The target, a DUF427 domain-containing protein from a Gammaproteobacteria bacterium: MELTKAVVAQRDKWEYRGQKRPRFAVEPGPEQESVWDYPRPPRIEEEGREVLVRTDDILIVLSKKAIRILETAGAPTIYVPPEDVELPQVGLNRNEYFCEWKGIAQGVVGCNGNEIGWQYVDTFGEYESIKGWYSFYPGRVYCYLGKEMVRAQAGGYYGGWISPEVVGPFKGDPGTEGL

The starting design, a 94-residue minibinder: MISFNDDGKIEVSDPDDKLVIDVEEDLDFDQKAVISVSLRKFIEKNFPGGKISSEEAKEELKKFIIELLDELGFEPSEEAEEGNVISFVPKKKH

Structure prediction before any mutation:
């Protein structure tokens, strides 16, 4: 996807980009990381832990090839390649979601038609490596990093994977509004 | 959540509620980008957990949507609000 002036203008409006923590940020311990230290533009990293995504009855993902994307204020989002997804168990709906960094995603649906994740179907240049990759909402399906079942961000709006090493407050938590 | 559905409408939703923005004209890529990012930032700044279900939140969100679309060249239609739908038309040049 080509960057337009309108998209660049949207990218330029962010105050927090990992260069400073707001005063309300939780101080991370030695083996923890603050989401307020994550950069903008978002950084792609390998996820060294095995990723598992399931319902009560269905294994959807088992992957050792996952990546994580780190953006200021949000818990990490996890992406897996299509070869590690049980593709007959998922589909795409026609809802489109826009991200000024990554591009255009569509909703990923489970067998019952409920939206359980998203897939970037077109991307801006530096995020082309996640084109066609899948991510899932913790709390709508069971999501694991290694043996750790992750928690969802508040409100069901965001798809970040909260595990014990990641500290907030997270985007959308009480006390983050207006500050 | 902010999504562009297959009939060209914009849905702003949380698990409990949604608001639909119906623009009479097809939006181009840049207009979609501005609308999506601006709404996301407004919701993240003003509504804990992205929740839009209270009457106060919906009224604040509607006011912001009207102002945002005005800046993009759209105005509310004559019967702009019908249920959970807000309708917009291009501004007249005359």
């Amino acid at each position: 996807m080509e960057l337009t002036k309108a998209v660049v203008a949207q990218r330029d409006k962010w105050e927090y980009r990992g260069q400073k923590r707001p005063r309300f940020a939780v101080e991370p311990g030695p083996e923890q990381e603050s989401v307020w230290d994550y950069p903008r533009p978002p950084r792609i990293e390998e996820e060294g832990r095995e990723v598992l995504v399931r319902t009560d009855d269905i294994l959807i993902v088992l992957s050792k090839k996952a990546i994580r994307i780190l953006e200021t204020a949000g818990a990490p989002t996890i992406y897996v390649p299509p070869e590690d997804v049980e593709l007959p168990q998922v589909g795409l709906n026609r809802n489109e979601y826009f991200c000024e960094w990554k591009g255009i995603a569509q909703g990923v649906v489970g067998c019952n038609g409920n939206e359980i994740g998203w897939q970037y179907v077109d991307t801006f240049g530096e995020y082309e490596s996640i084109k066609g990759w899948y991510s899932f909402y913790p709390g709508r399906v069971y999501c694991y990093l290694g043996k750790e079942m992750v928690r969802a961000q508040a409100g069901g709006y965001y798809g970040g994977w909260i595990s014990p090493e990641v500290v907030g407050p997270f985007k959308g938590d009480p006390g983050t509004e207006g500050l | 959540m902010i999504s562009f559905n297959d009939d060209g409408k914009i849905e702003v939703s949380d698990p409990d509620d949604k608001l639909v923005i119906d623009v009479e004209e097809d939006l181009d890529f840049d207009q979609k980008a501005v609308i999506s990012v601006s709404l996301r930032k407004f919701i993240e700044k003003n509504f804990p957990g992205g929740k839009i279900s209270s009457e106060e939140a919906k009224e604040e969100l509607k006011k912001f949507i009207i102002e945002l679309l005005d800046e993009l060249g759209f105005e509310p239609s004559e019967e702009a609000e019908e249920g959970n739908v807000i309708s917009f038309v291009p501004k007249k040049k005359h």

The site combined the target's N-terminal helix, a strand carrying E96, Y97 and F98, and nearby loops. The binder's first strand paired with the target backbone at E96, while its first helix lay across F98 and ran toward W14, K171 and E177. Every structure and effect described here was computed by a model that predicts and rates interfaces, not measured.

The first variant changed M to Y at position 1, V to Q at position 37 and G to N at position 49, and predicted binding was far weaker. In the parent, these residues had met the target's Y97 and Y137, its Q10, F98 and E100, and its G172 backbone, respectively. The variant could not be placed reliably, so no new contacts explained the drop.

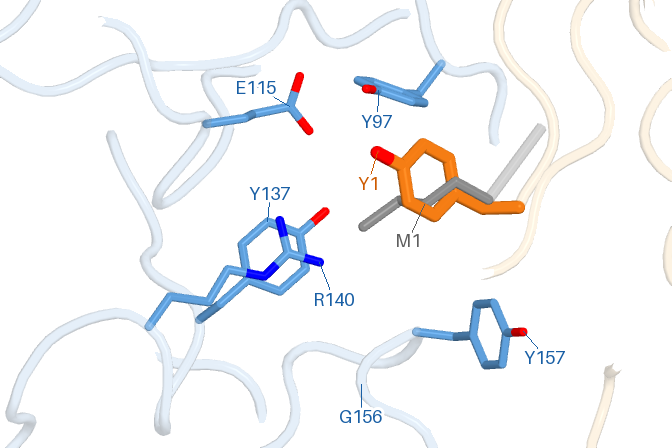
M to Y at binder position 1 near target Y97, Y137 and Y157, with the old side chain gray, the new one orange and target residues blue. In every panel, a dashed line is a polar contact in that particular model; the text follows the consensus of the predictions, so the two can differ.

Changing F to L at position 4, R to E at position 40 and N to T at position 46 was expected to hurt greatly. Binder L4 kept the strand pairing, and position 46 had hardly been engaged. Binder R40, however, lost its salt bridge to target E100 and its hydrogen bond to the F98 backbone. Charge reversal beside E100 was a plausible cause, though not tested alone.

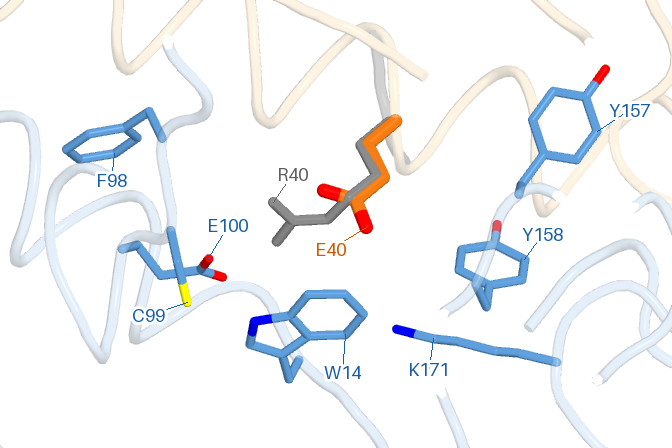
R to E at binder position 40, with target F98, E100 and K171.

I to D at position 43 came out far behind in the prediction. The isoleucine had only grazed target Y157, whereas the aspartate hydrogen-bonded to it. Other contacts appeared too, but binder A33 and V37 left target F98, and binder F29 left T4. The new charge may have unsettled the helix's packing.

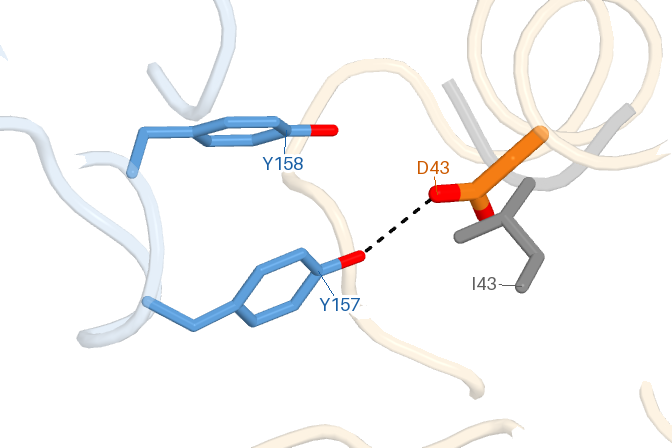
I to D at binder position 43, with target Y157 and Y158.

With A to Y at position 33, K to E at position 45 and G to D at position 49, predicted binding was much weaker. Binder A33 had touched only target F98; the tyrosine also reached V7, C99, E100 and F124 and bonded to the G103 backbone. Meanwhile, binder positions 45 and 49 lost their backbone hydrogen bonds to target G178 and G172. Those losses may have outweighed the added packing.

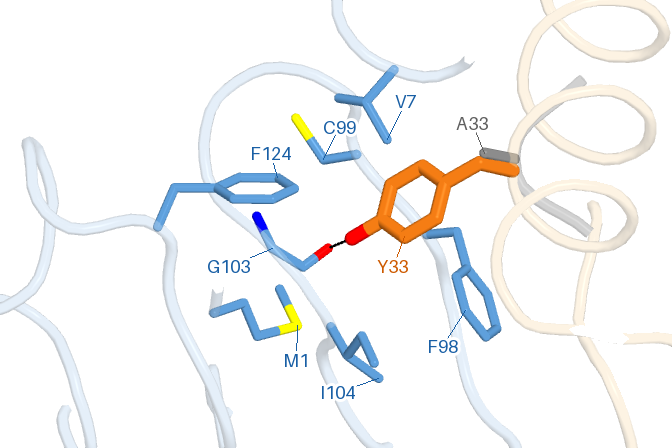
A to Y at binder position 33, with target V7, F98, G103 and F124.

F to H at position 4, in the binder's first strand, was expected to hurt badly. The backbone hydrogen bond to target E96 survived, so the contacts did not explain the result.

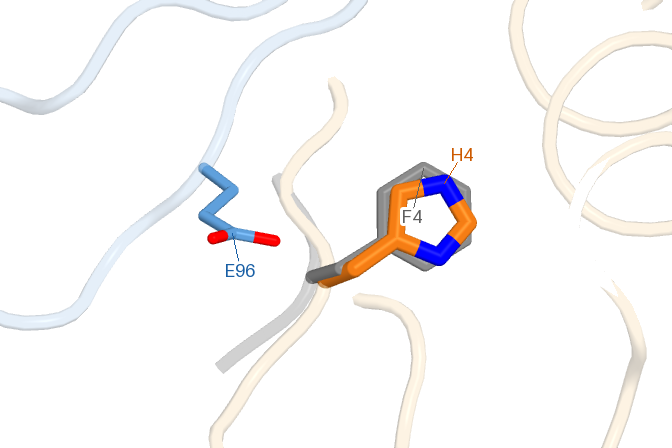
F to H at binder position 4, with target E96.

K to R at position 41 gave stronger predicted binding, and this variant became the parent. The lysine had packed against target W14 and bonded to the Q10 backbone. The arginine kept W14, bonded to the K13 backbone instead and also lay against K13. Its broad, flat guanidinium group probably suited this aromatic neighborhood better than a lysine amine.

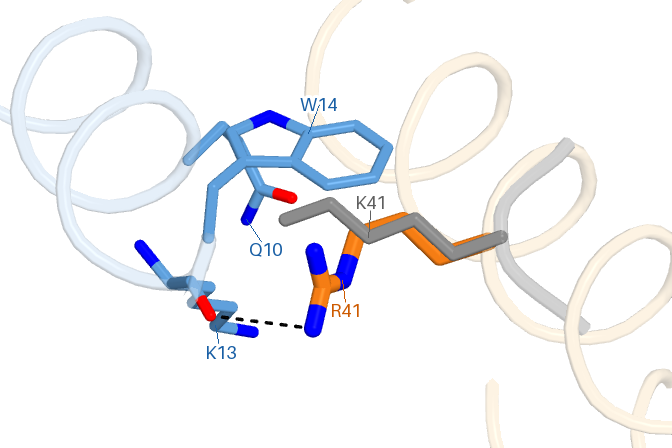
K to R at binder position 41, with target Q10, K13 and W14.

A to M at position 33 fell far behind in the prediction. The methionine left target F98 for Y144, outside the original site, while binder F29 lost target T4 and F124, and binder M1 lost Y97. In this parent, the longer side chain apparently disturbed the docking.

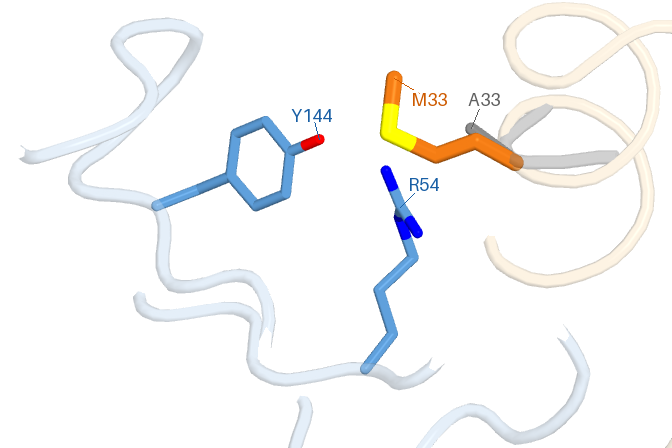
A to M at binder position 33, with target R54 and Y144 and the old binder overlaid on the new pose.

G to A at position 49 left predicted binding about the same, and the parent was retained. This loop residue still bonded to target G172 through its backbone, which evidently had room for a methyl group.

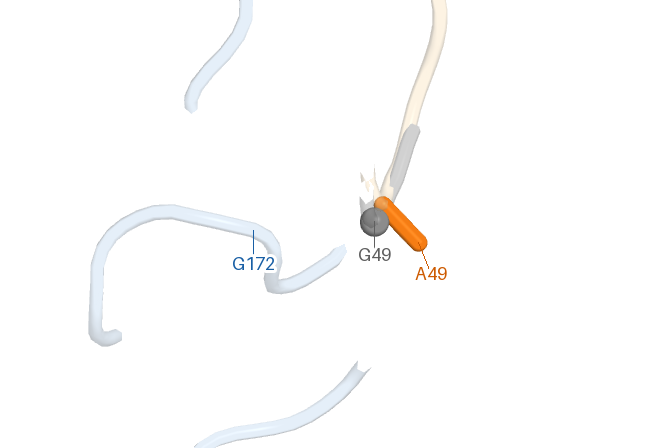
G to A at binder position 49, with target G172.

F to P at position 47 was expected to hurt. The proline packed against target E177, which the phenylalanine had only brushed, and binder S36 gained a bond to the target's F98 backbone. Binder P48 lost E177, however. Consecutive prolines may have constrained the loop unfavorably.

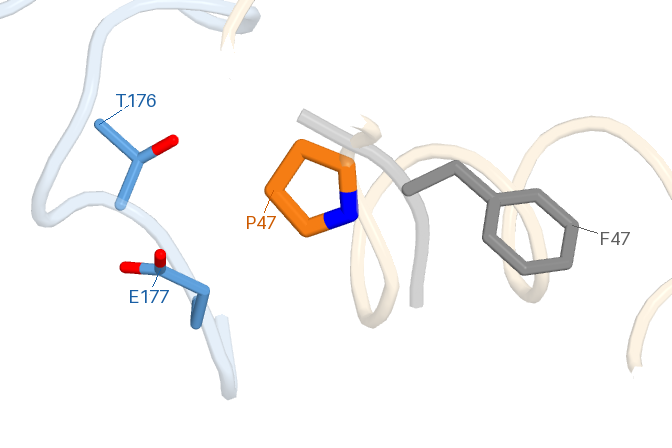
F to P at binder position 47, with target T176 and E177.

N to K at position 5 came out ahead in the prediction and was carried forward. The asparagine had scarcely reached target N95; the longer lysine packed against it and formed a hydrogen bond. Binder F4 also settled against target E96, suggesting a closer fit between the paired strands.

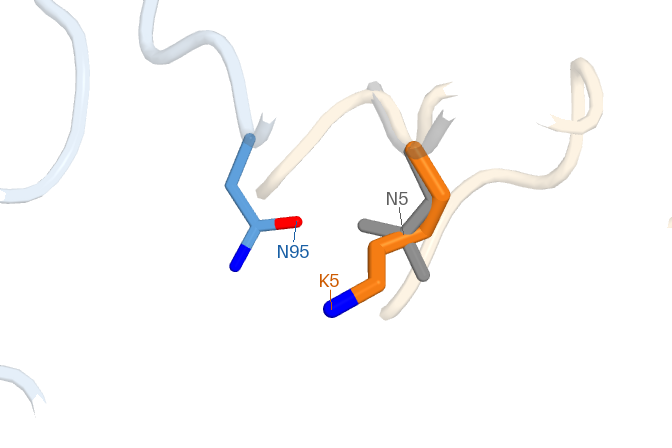
N to K at binder position 5, with target N95.

Predicted binding was far weaker with R to W at position 41, E to R at position 44 and P to H at position 48. Binder W41 still covered target K13 and W14 but lost the backbone hydrogen bond. Binder R44 gave up the salt bridge to target K171 and put a positive charge near the target's R40. New bonds from binder R44 to the target's L179 backbone and binder H48 to E177 apparently could not compensate.

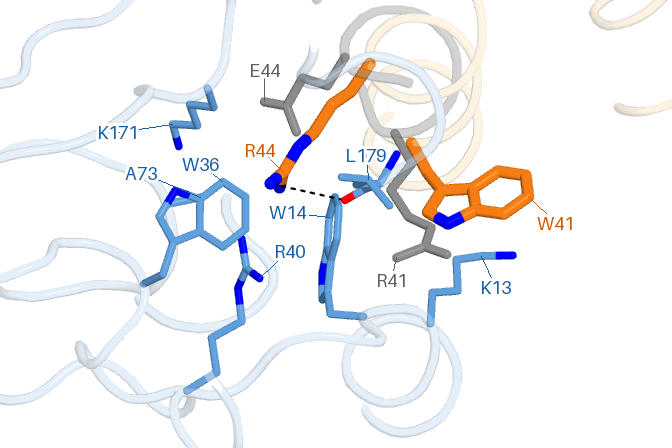
E to R at binder position 44 and R to W at position 41, with target K13, W14, R40 and K171.

A to M at position 33, V to N at position 37 and I to G at position 43 were together expected to help, and made the new parent. The pose shifted. Binder M33 now nestled among target V7, F98, C99, E100, G103 and F124. Binder N37 gave up the valine's F98 contact but hydrogen-bonded to target E100, while binder G43 made no lasting contact. Binder S3 and S13 gained bonds to target Y97 and Y157, as binder K5 and R41 lost theirs to N95 and K13. Since M33 alone had fared poorly, its companions may have let the helix accommodate it, but no single mutation could take the credit.

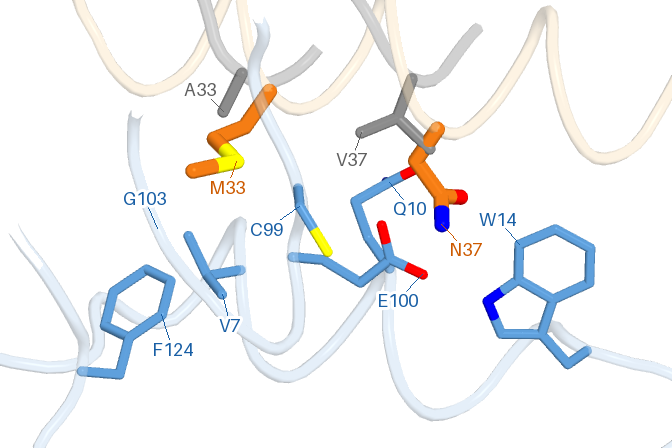
A to M at binder position 33 and V to N at position 37, with target V7, Q10, E100 and F124.

G to S at position 50 made little difference to the prediction and was not kept. Neither residue in this binder loop touched the target consistently.

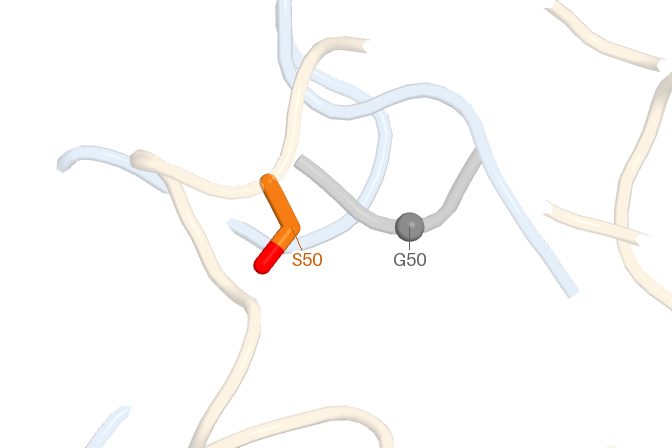
G to S at binder position 50, with the old binder overlaid on the new pose and no target residue near enough to draw.

V to T at position 34 came out about level in the prediction, leaving the parent in place. Both side chains, similar in size and branching, rested on target Q10, and the hydroxyl offered no evident gain.

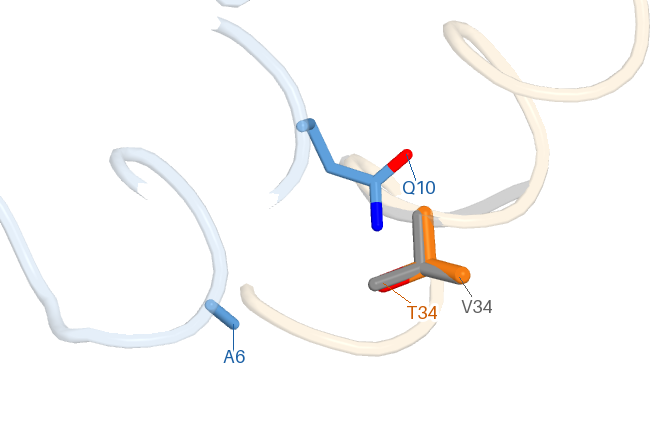
V to T at binder position 34, with target A6 and Q10.

M to V at position 1, F to M at position 4 and R to M at position 40 gave much weaker predicted binding. Binder M1 had spanned target Y97, Y137, Y157 and Y158; the shorter valine reached only Y97 and Y157. Binder M4 kept the strand pairing but stopped packing against target E96, and binder M40 lost both W14 and the E100 salt bridge. The pose moved, and any of these losses could have contributed.

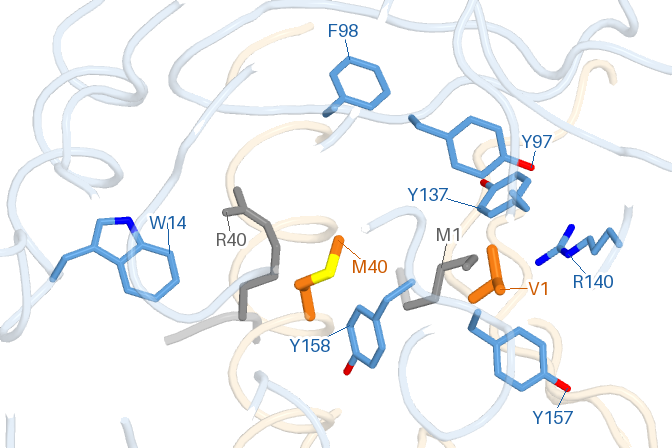
M to V at binder position 1 and R to M at position 40, with target W14, Y97, Y137 and Y158.

D to Y at position 14, D to Y at position 30 and M to L at position 33 came out behind in the prediction. Binder Y14 lost the backbone bond to target Y157, while binder Y30 still bonded to T4. Binder L33 picked up target Q10 but no longer reached C99, G103 or F124, and binder F29 lost V7 and F124. Shallower hydrophobic packing was one possible explanation.

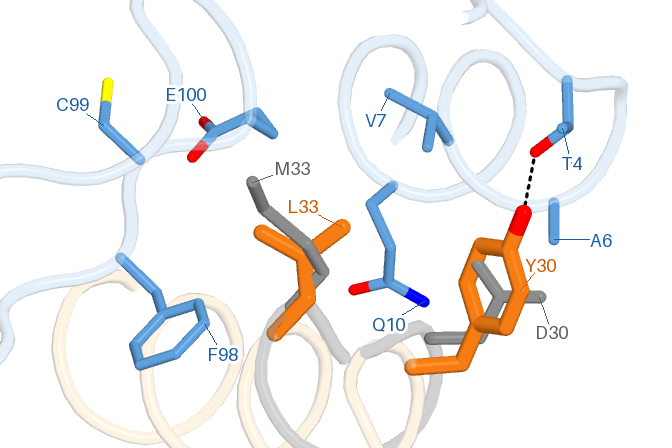
M to L at binder position 33 and D to Y at position 30, with target T4, V7, Q10 and F98.

R to K at position 41, restoring the starting residue, was expected to hurt severely. The lysine kept target W14 but lost K13, and the pose shifted, breaking the bonds from binder S3 and S13 to target Y97 and Y157. Arginine thus outperformed lysine in both backgrounds, here despite lying near the like charge of target K13.

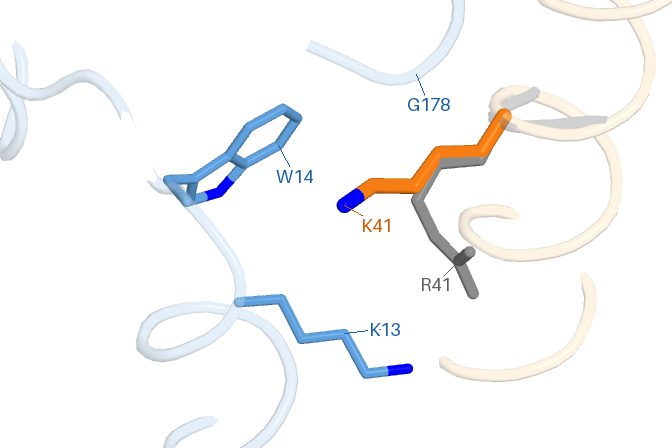
R to K at binder position 41, with target K13 and W14 and the old binder overlaid on the new pose.

The best design carried N to K at position 5, A to M at position 33, V to N at position 37, K to R at position 41 and I to G at position 43. Its interface was confidently modelled, and its predicted binding was far stronger than the start's.

Its sequence was: MISFKDDGKIEVSDPDDKLVIDVEEDLDFDQKMVISNSLRRFGEKNFPGGKISSEEAKEELKKFIIELLDELGFEPSEEAEEGNVISFVPKKKH

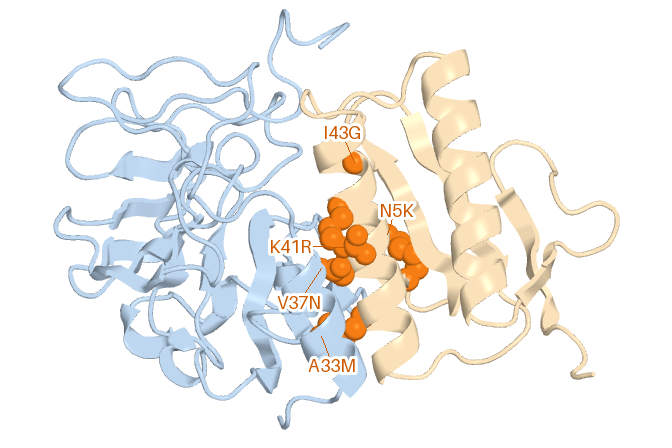
The final complex, with the target pale blue, the binder pale orange and side chains that differ from the start as orange spheres.

Overall, the predictions favored a binder strand paired with target E96, with F at position 4, a long K at position 5 reaching N95, and M at position 1 among the target's tyrosines. On the binder helix, they favored hydrophobic cover of target V7, F98 and F124 by F29, which was never varied, and by M33, which helped only alongside N37 and G43. The preferred polar arrangement placed binder N37 and R40 at target E100, binder R41 against K13 and W14, and binder E44 opposite the target's R40. Small substitutions at binder positions 34, 49 and 50 were tolerated. The predictions disfavored H at position 4, K at 41, D at 43 and P at 47. Removing the positive charge at binder position 40 or reversing the charge at 44 also looked unwise, although those mutations were seen only in combinations.